# Nanobody designs against an Actinophytocola anti-sigma factor antagonist

Target sequence: MSSGELLTVRKDLRDEALVVHVAGEVDLATTLSLGEELAGVEHTVSPPARIVVDTTDVTFLASAGLSLLMDLHQRCAGAGVELRVVAGNRVVRRTLDLSGLTPILNVVDDMDAALAPA

Starting nanobody, numbered sequentially along the chain: QVQLVESGGGLVQAGASLRLSCAASGSFSGIKIYAMGWYRQAPGKQRELVAAIDSGNGKTNYADSVKGRFTISRDRAKNMVYLQMNSLKPEDTAVYYCNFPYSYNGDFNISWGQGTQVTVSS

Modelled complex:
């Protein structure tokens, strides 16, 4: 309830993935809460199952959010777990492109692509 | 902060090879480097990705136009990133830039070099 208007997170554990749906603003005010929601998720699945971060309903992504995504990426890589980031909306896609991280993150356009077999 | 200086550019004939270097210097205390990349910009065009390497796992990514001809590599001991460019074509003519996206105390940053000119004559 406290940060629910600014940021909401919903987790959906499936056989092929843990899907983390993020909605709202990812900024300095909300990144601690998002970081807590993402803590340890790389250990909730076993390969070939993956982690999917769905940013479809994210309305703002600040630089602190970029660091959070890259930290998750590195944790997933260390655990042998694939991470996919759904970034079909223009707000998130533009921020990722300007950051120089798009060549490194596995960015896909929609949930169908995120859940597609490797 | 991290400063980047590119070198190794020049004028060469089509089919030749060049090796670009990117030297990183400055303070690395409190810095986590996410990636290292090479980009290029030809006159009148937008800057485009050439190659990138993930700092953590070493995975590489290449633009389709350079796959099989260019190789990105790094020497972490010397804080160097390289681009080996083989079978150069006139279309590879551009200013080449390196970049390092990184975190400093949770804050996202990106450093760019000043660029080095590569000119490939037919």
């Amino acid at each position: 309830m406290s940060s629910g208007e600014l940021l909401t997170v919903r987790k959906d554990l499936r056989d092929e993935a843990l899907v983390v749906h993020v909605a709202g603003e990812v900024d300095l005010a909300t990144t601690l809460s998002l970081g807590e929601e993402l803590a340890g998720v790389e250990h909730t699945v076993s390969p070939p199952a993956r982690i999917v971060v769905d940013t479809t309903d994210v309305t703002f992504l600040a630089s602190a959010g970029l660091s959070l995504l890259m930290d998750l990426h590195q944790r997933c890589a260390g655990a042998g777990v694939e991470l996919r980031v759904v970034a079909g909306n223009r707000v998130v896609r533009r921020t990722l492109d300007l950051s120089g991280l798009t060549p490194i993150l596995n960015v896909v356009d929609d949930m169908d692509a995120a859940l597609a077999p490797a | 902060q991290v400063q980047l200086v590119e070198s190794g550019g020049g004028l060469v004939q089509a089919g030749a090879s060049l090796r670009l270097s990117c030297a990183a210097s400055g303070s690395f205390s409190g810095i986590k480097i996410y990636a290292m990349g090479w980009y290029r910009q030809a006159p009148g065009k937008q800057r485009e990705l050439v190659a990138a390497i993930d700092s953590g796992n070493g995975k590489t990514n290449y633009a389709d136009s350079v796959k099989g001809r260019f190789t990105i590599s790094r020497d972490r001991a010397k804080n160097m990133v390289y681009l080996q460019m083989n079978s150069l074509k006139p279309e590879d003519t551009a200013v080449y830039y390196c970049n390092f996206p990184y975190s400093y105390n949770g804050d996202f940053n990106i450093s760019w070099g000043q660029g080095t000119q590569v000119t490939v004559s037919s």

All structures were predicted, and the binding outcomes were computed from their interfaces rather than measured.

## Round 1: Asp54Asn and Asn57Thr

With Asp54Asn and Asn57Thr in CDR2, the nanobody was a far poorer predicted binder. Asp54 had hydrogen-bonded to target His73 and packed against Ile104, while Asn57 only grazed Ala77. The variant had no reliable pose. Losing the charge beside the histidine may have mattered, but neither replacement was tested alone.

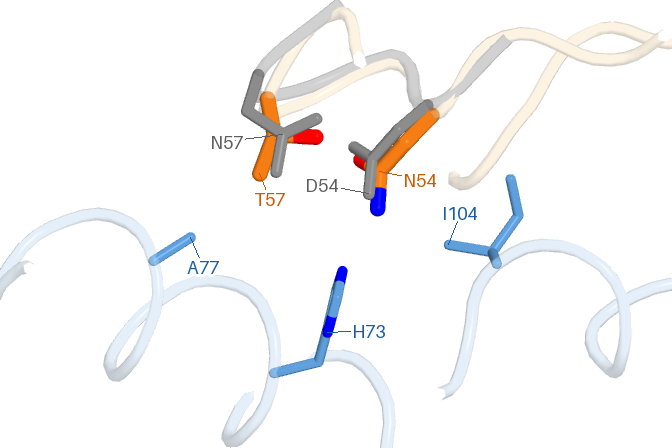
Asp54Asn and Asn57Thr overlaid on the earlier pose near target His73, Ala77 and Ile104, with old side chains gray, new ones orange and target residues blue. The close-ups each come from a single predicted structure, whose polar contacts are dashed; the text goes by what most predictions agree on, which may be fewer bonds.

## Round 2: Ile33Leu, Pro101Asp and Ile110Leu

Ile33Leu in CDR1, with Pro101Asp and Ile110Leu in CDR3, ranked far lower. The isoleucines had only brushed target Gln74 and Ser99, whereas Pro101 rested on target Leu101. A carboxylate is a poor partner for leucine, though the uncertain pose left the cause open.

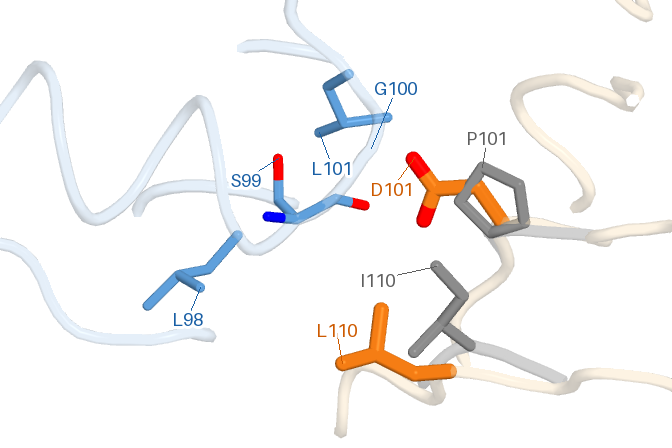
Pro101Asp and Ile110Leu overlaid on the earlier pose near target Ser99, Gly100 and Leu101.

## Round 3: Asn61Met and Pro101His

Asn61Met in CDR2 and Pro101His came out far behind in the prediction. Asn61 had packed on target Pro103 and hydrogen-bonded to its backbone, a bond methionine's side chain cannot donate. Histidine put a larger, polar ring where proline had met target Leu101. No dependable pose emerged to distinguish the effects.

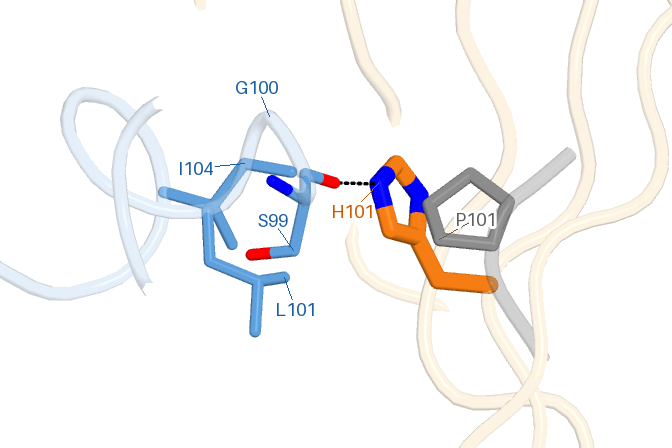
Pro101His beside target Ser99, Gly100, Leu101 and Ile104.

## Round 4: Asp54Ala, Asn109Gln and Ile110Val

Asp54Ala, together with Asn109Gln and Ile110Val in CDR3, was expected to hurt greatly. Alanine gave up the hydrogen bond to target His73 and scarcely reached Ile104. The salt bridge from CDR1's Lys32 to target Asp71 also disappeared. Position 109 still had no steady contact and position 110 still skimmed target Ser99, so the lost polar pairings were the likelier explanation.

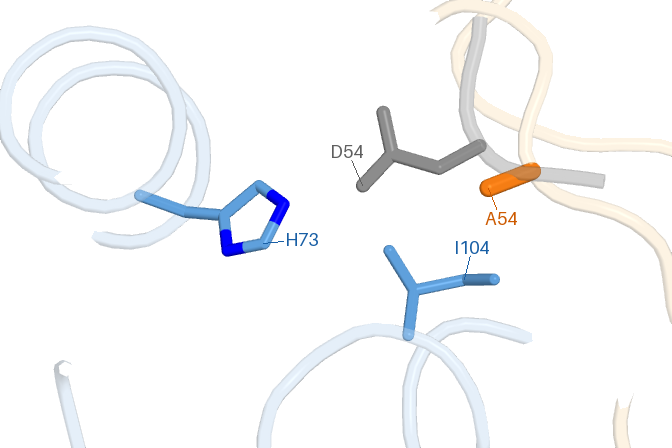
Asp54Ala beside target His73 and Ile104.

## Round 5: Asp54Tyr and Phe108Ile

Pairing Asp54Tyr with Phe108Ile gave a much poorer predicted binder. Phe108, in CDR3, had lain across target Ser63, Leu66, Ser99 and Leu101. Isoleucine kept the hydrophobic character but not the flat ring, while tyrosine put bulk in place of the acid facing target His73. The complex could not be modelled with confidence.

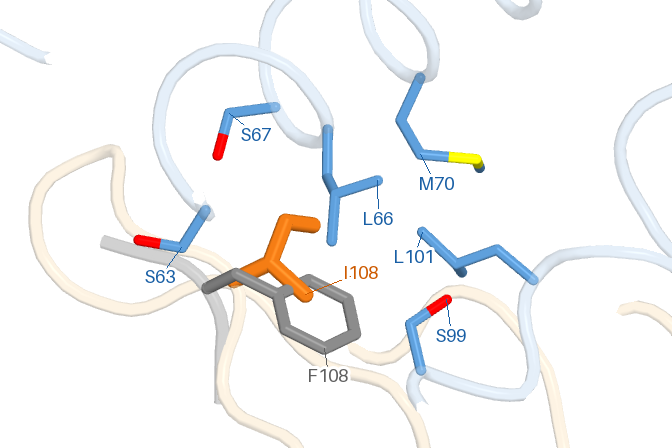
Phe108Ile among target Ser63, Leu66, Ser99 and Leu101.

## Round 6: Ile33Leu, Tyr34Asp and Ile53Pro

The variant carrying Ile33Leu, Tyr34Asp and Ile53Pro ranked much lower. Tyr34, in CDR1, had covered target Met70 and Leu101, a greasy surface ill suited to aspartate. Ile53 had made only glancing contact with target Ile104, but proline could have distorted CDR2. Without a trustworthy pose, both ideas remained conjecture.

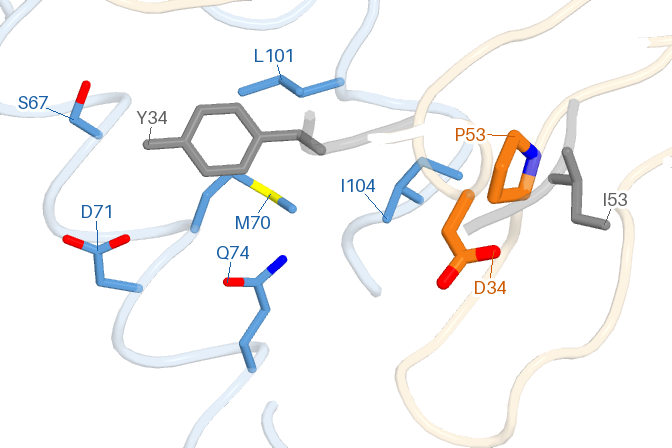
Tyr34Asp and Ile53Pro overlaid on the earlier pose near target Met70, Leu101 and Ile104.

## Round 7: Pro101Ala and Phe108Leu

Pro101Ala and Phe108Leu came out about level in the prediction. Alanine hardly touched target Leu101, and the new leucine kept the packing on target Ser63, Leu66 and Leu101 but not Ser99. Binder Tyr34 left target Leu101 and hydrogen-bonded to the side chain and backbone of Ser67, while binder Asp107 bonded to target Ser63. These gains may have offset the thinner packing. The starting nanobody remained the working design.

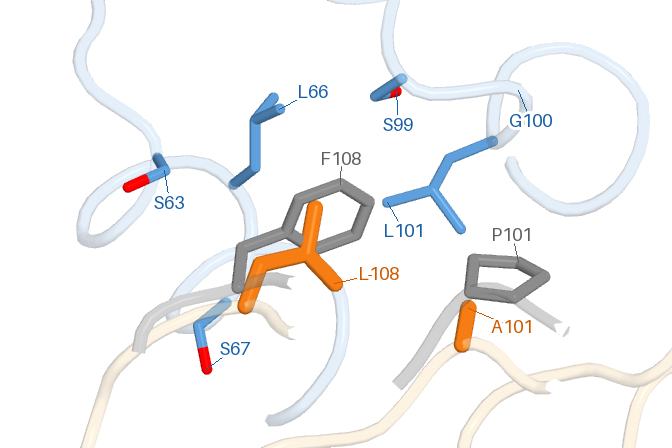
Phe108Leu and Pro101Ala near target Ser63, Leu66, Ser99 and Leu101.

## Round 8: Lys32Tyr, Tyr34Thr and Asn57Tyr

Lys32Tyr, Tyr34Thr and Asn57Tyr were together expected to hurt badly. The first removed the charge that paired with target Asp71, the second removed the ring over Met70 and Leu101, and the third enlarged a marginal neighbour of Ala77. No convincing pose was found, so the blame could not be divided.

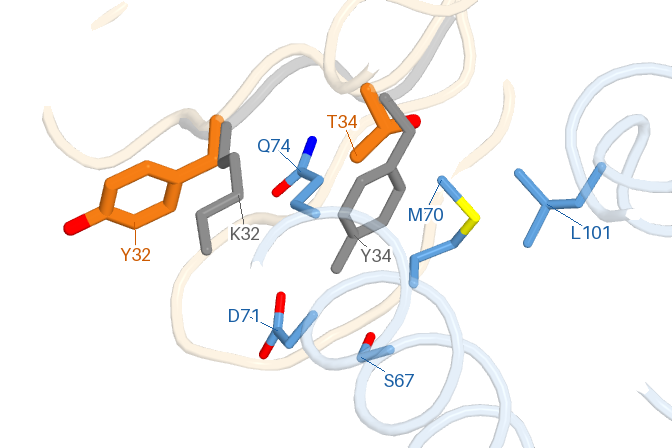
Tyr34Thr and Lys32Tyr overlaid on the earlier pose near target Met70, Asp71 and Leu101.

## Round 9: Ile33Leu and Phe108Asn

Ile33Leu with Phe108Asn made a poorer predicted binder. Asn108 hydrogen-bonded to target Ser63 and Ser67 but abandoned phenylalanine's packing, including that on Leu66 and Leu101. Leu33 had no steady contact, and Lys32 lost its salt bridge to target Asp71. The new hydrogen bonds apparently could not repay these losses.

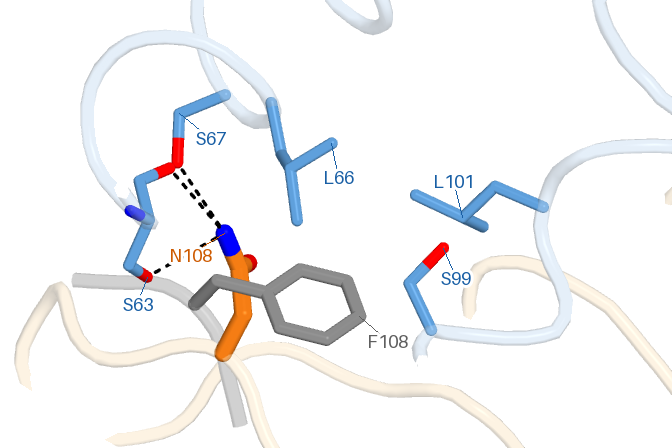
Phe108Asn near target Ser63, Leu66, Ser67 and Leu101.

## Round 10: Asn61Asp, Phe108Tyr and Ile110Leu

Asn61Asp, Phe108Tyr and Ile110Leu fell far behind in the prediction. A charged aspartate cannot donate asparagine's hydrogen bond to the backbone of target Pro103, and tyrosine added a hydroxyl to the ring that had sat against target Leu66 and Leu101. Either might have been disruptive, but the pose was too uncertain to tell.

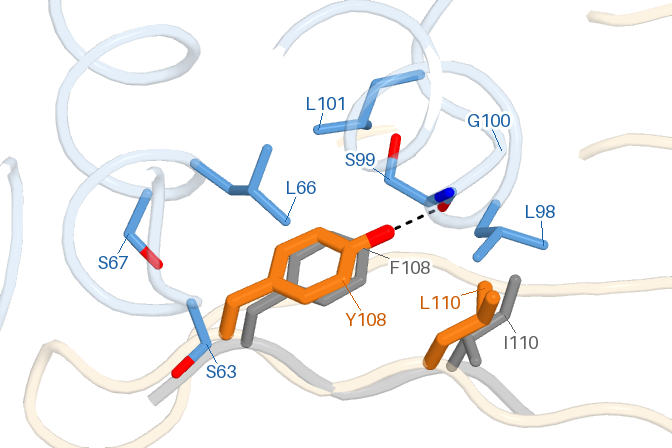
Phe108Tyr and Ile110Leu near target Leu66, Ser99 and Leu101.

## Round 11: Tyr34Asn and Asp54Leu

Tyr34Asn combined with Asp54Leu ranked far below the working design. A small amide replaced the ring on target Met70 and Leu101, and a hydrocarbon replaced the hydrogen-bonding partner of His73. Both plausibly mismatched their surroundings, and the variant found no reliable placement.

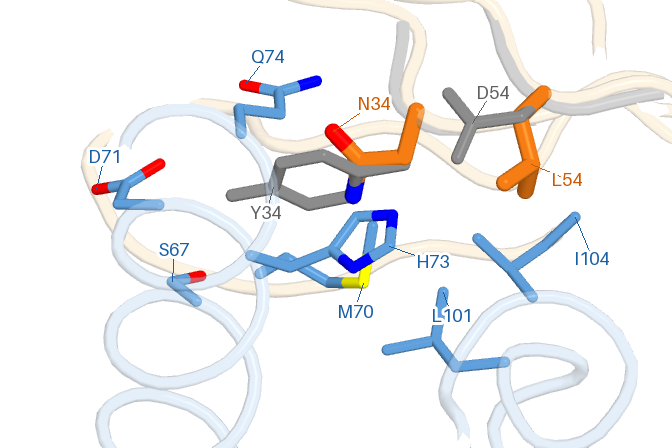
Tyr34Asn and Asp54Leu overlaid on the earlier pose near target Met70, His73, Leu101 and Ile104.

## Round 12: Pro101Lys, Phe108Gln and Ile110Gln

A much poorer predicted binder resulted from Pro101Lys, Phe108Gln and Ile110Gln. All three made CDR3 more polar where it had faced target Leu66, Ser99 and Leu101. Stripping away that hydrophobic cover may explain the lack of a credible pose, though no single replacement could be held responsible.

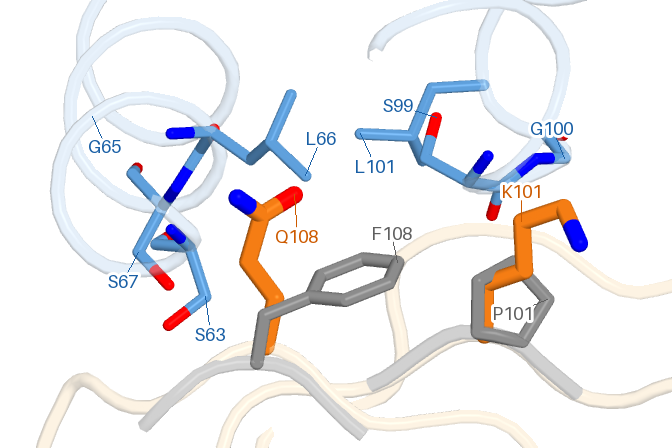
Phe108Gln and Pro101Lys overlaid on the earlier pose near target Leu66, Ser99 and Leu101.

## Round 13: Pro101Lys, Ser103Asn and Gly106Val

Pro101Lys, Ser103Asn and Gly106Val, all in CDR3, came out ahead in the prediction. Lys101 packed on target Gly100, where proline had used Leu101. Asn103 brushed target Asp71 as well as Ser67. Val106 gave up glycine's backbone hydrogen bond to target Ser67 and lightly touched Leu28, Ala64 and Ser67.

CDR1 also shifted its contacts. The backbone of Ile33 hydrogen-bonded to target Gln74, and Tyr34 left target Leu101 to pack on Asp71 and bond to the Ser67 backbone. The gain may have come from this resettling. Lysine at 101 was evidently acceptable in this company, with Phe108 intact. This became the working design.

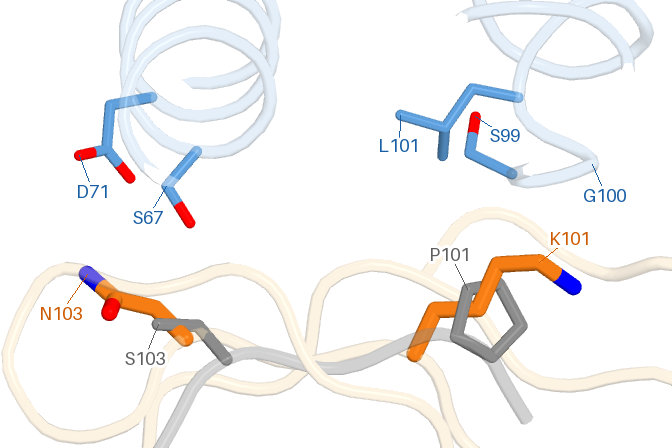
Pro101Lys and Ser103Asn near target Ser67, Asp71, Gly100 and Leu101.

## Round 14: Gly56Phe and Asn61Trp

Adding Gly56Phe and Asn61Trp in CDR2 was expected to help. Glycine had barely reached target Gln74, whereas phenylalanine packed along Gln74, Ala77 and Gly78, whose small last two residues leave helix surface open to a ring. Trp61 packed on target Pro103, as asparagine had, and aromatic faces generally suit proline. Ile33 lost its backbone bond to target Gln74, but the added packing probably outweighed that. Both replacements were carried forward.

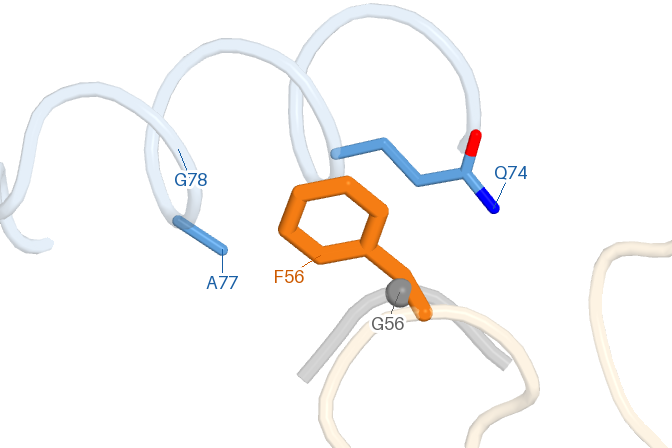
Gly56Phe beside target Gln74, Ala77 and Gly78.

## Round 15: Tyr104Asp and Asn105Gly

With Tyr104Asp and Asn105Gly in CDR3, the nanobody ranked higher. Neither position held a steady target contact before or after, so direct interactions did not explain the result. Elsewhere, Tyr34 gained a hydrogen bond to target Ser67 and Ile110 packed on target Ser99. Glycine's flexibility or the new charge may have helped the loop settle. The pair joined the working design.

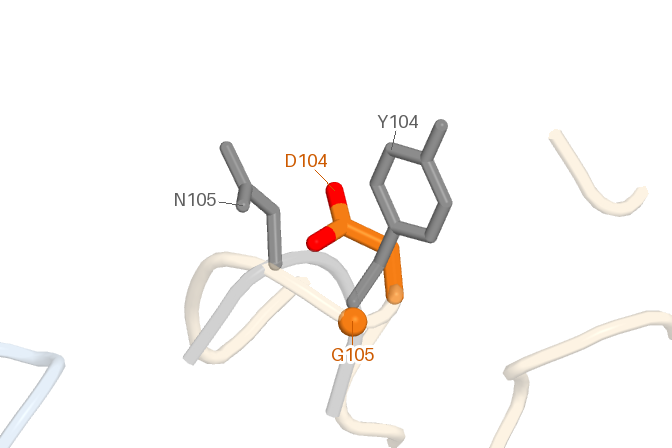
Tyr104Asp and Asn105Gly, with no target residue close enough to be drawn.

## Round 16: Lys32Leu and Tyr34Trp

Lys32Leu and Tyr34Trp in CDR1 produced a far poorer predicted binder. Leucine forfeited the salt bridge to target Asp71 and only grazed Gln74. Tryptophan packed on target Leu66, Ser67, Met70 and Leu101 but lacked tyrosine's hydrogen bonds to Ser67 and Asp71. Phe56 moved from target Ala77 and Gly78 to His73, and Asp107 lost a bond to the backbone of target Ala64. Hydrophobic contact seemingly could not substitute for the polar network, and the pair was dropped.

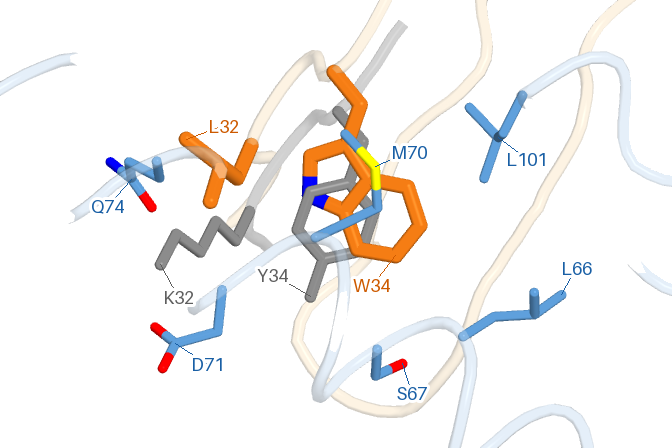
Tyr34Trp and Lys32Leu near target Leu66, Ser67, Met70 and Asp71.

## The resulting design

The best design was that of round 15, which ranked far above the start and had a confidently predicted interface. It carried Gly56Phe, Asn61Trp, Pro101Lys, Ser103Asn, Tyr104Asp, Asn105Gly and Gly106Val.

Its sequence: QVQLVESGGGLVQAGASLRLSCAASGSFSGIKIYAMGWYRQAPGKQRELVAAIDSFNGKTWYADSVKGRFTISRDRAKNMVYLQMNSLKPEDTAVYYCNFKYNDGVDFNISWGQGTQVTVSS

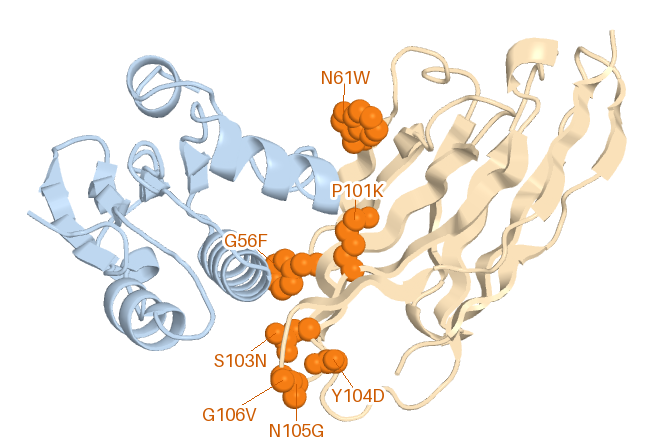
The whole complex, with the target pale blue, the binder pale orange and side chains that differ from the start as orange spheres.

## What the predictions favored

Because replacements always came in groups, these preferences are inferences. Along the target helix, the predictions favored a positive Lys32 against Asp71 and an acidic Asp54 against His73. They also favored Tyr34, whose ring covered target Met70 while it hydrogen-bonded to Ser67 and Asp71. Every variant altering one of these binder residues ranked far lower.

The target patch around Leu66 and Leu101 suited a hydrophobic residue at binder position 108. Phenylalanine served, and leucine held level alongside Pro101Ala, but variants with isoleucine, tyrosine, asparagine or glutamine fell behind. Around this core, the best model placed aromatic Phe56 on target Gln74, Ala77 and Gly78, Trp61 on Pro103, and Lys101 along Ser99 to Leu101. Polar Asn103 and Asp107 bonded to target Ser67 and Ser63, respectively.

Overall, the predictions favored adding aromatic packing through CDR2 and varying CDR3 positions 103 to 106, while avoiding polar side chains at 108 and any trade of the polar contacts at 32, 34 and 54 for hydrophobic bulk.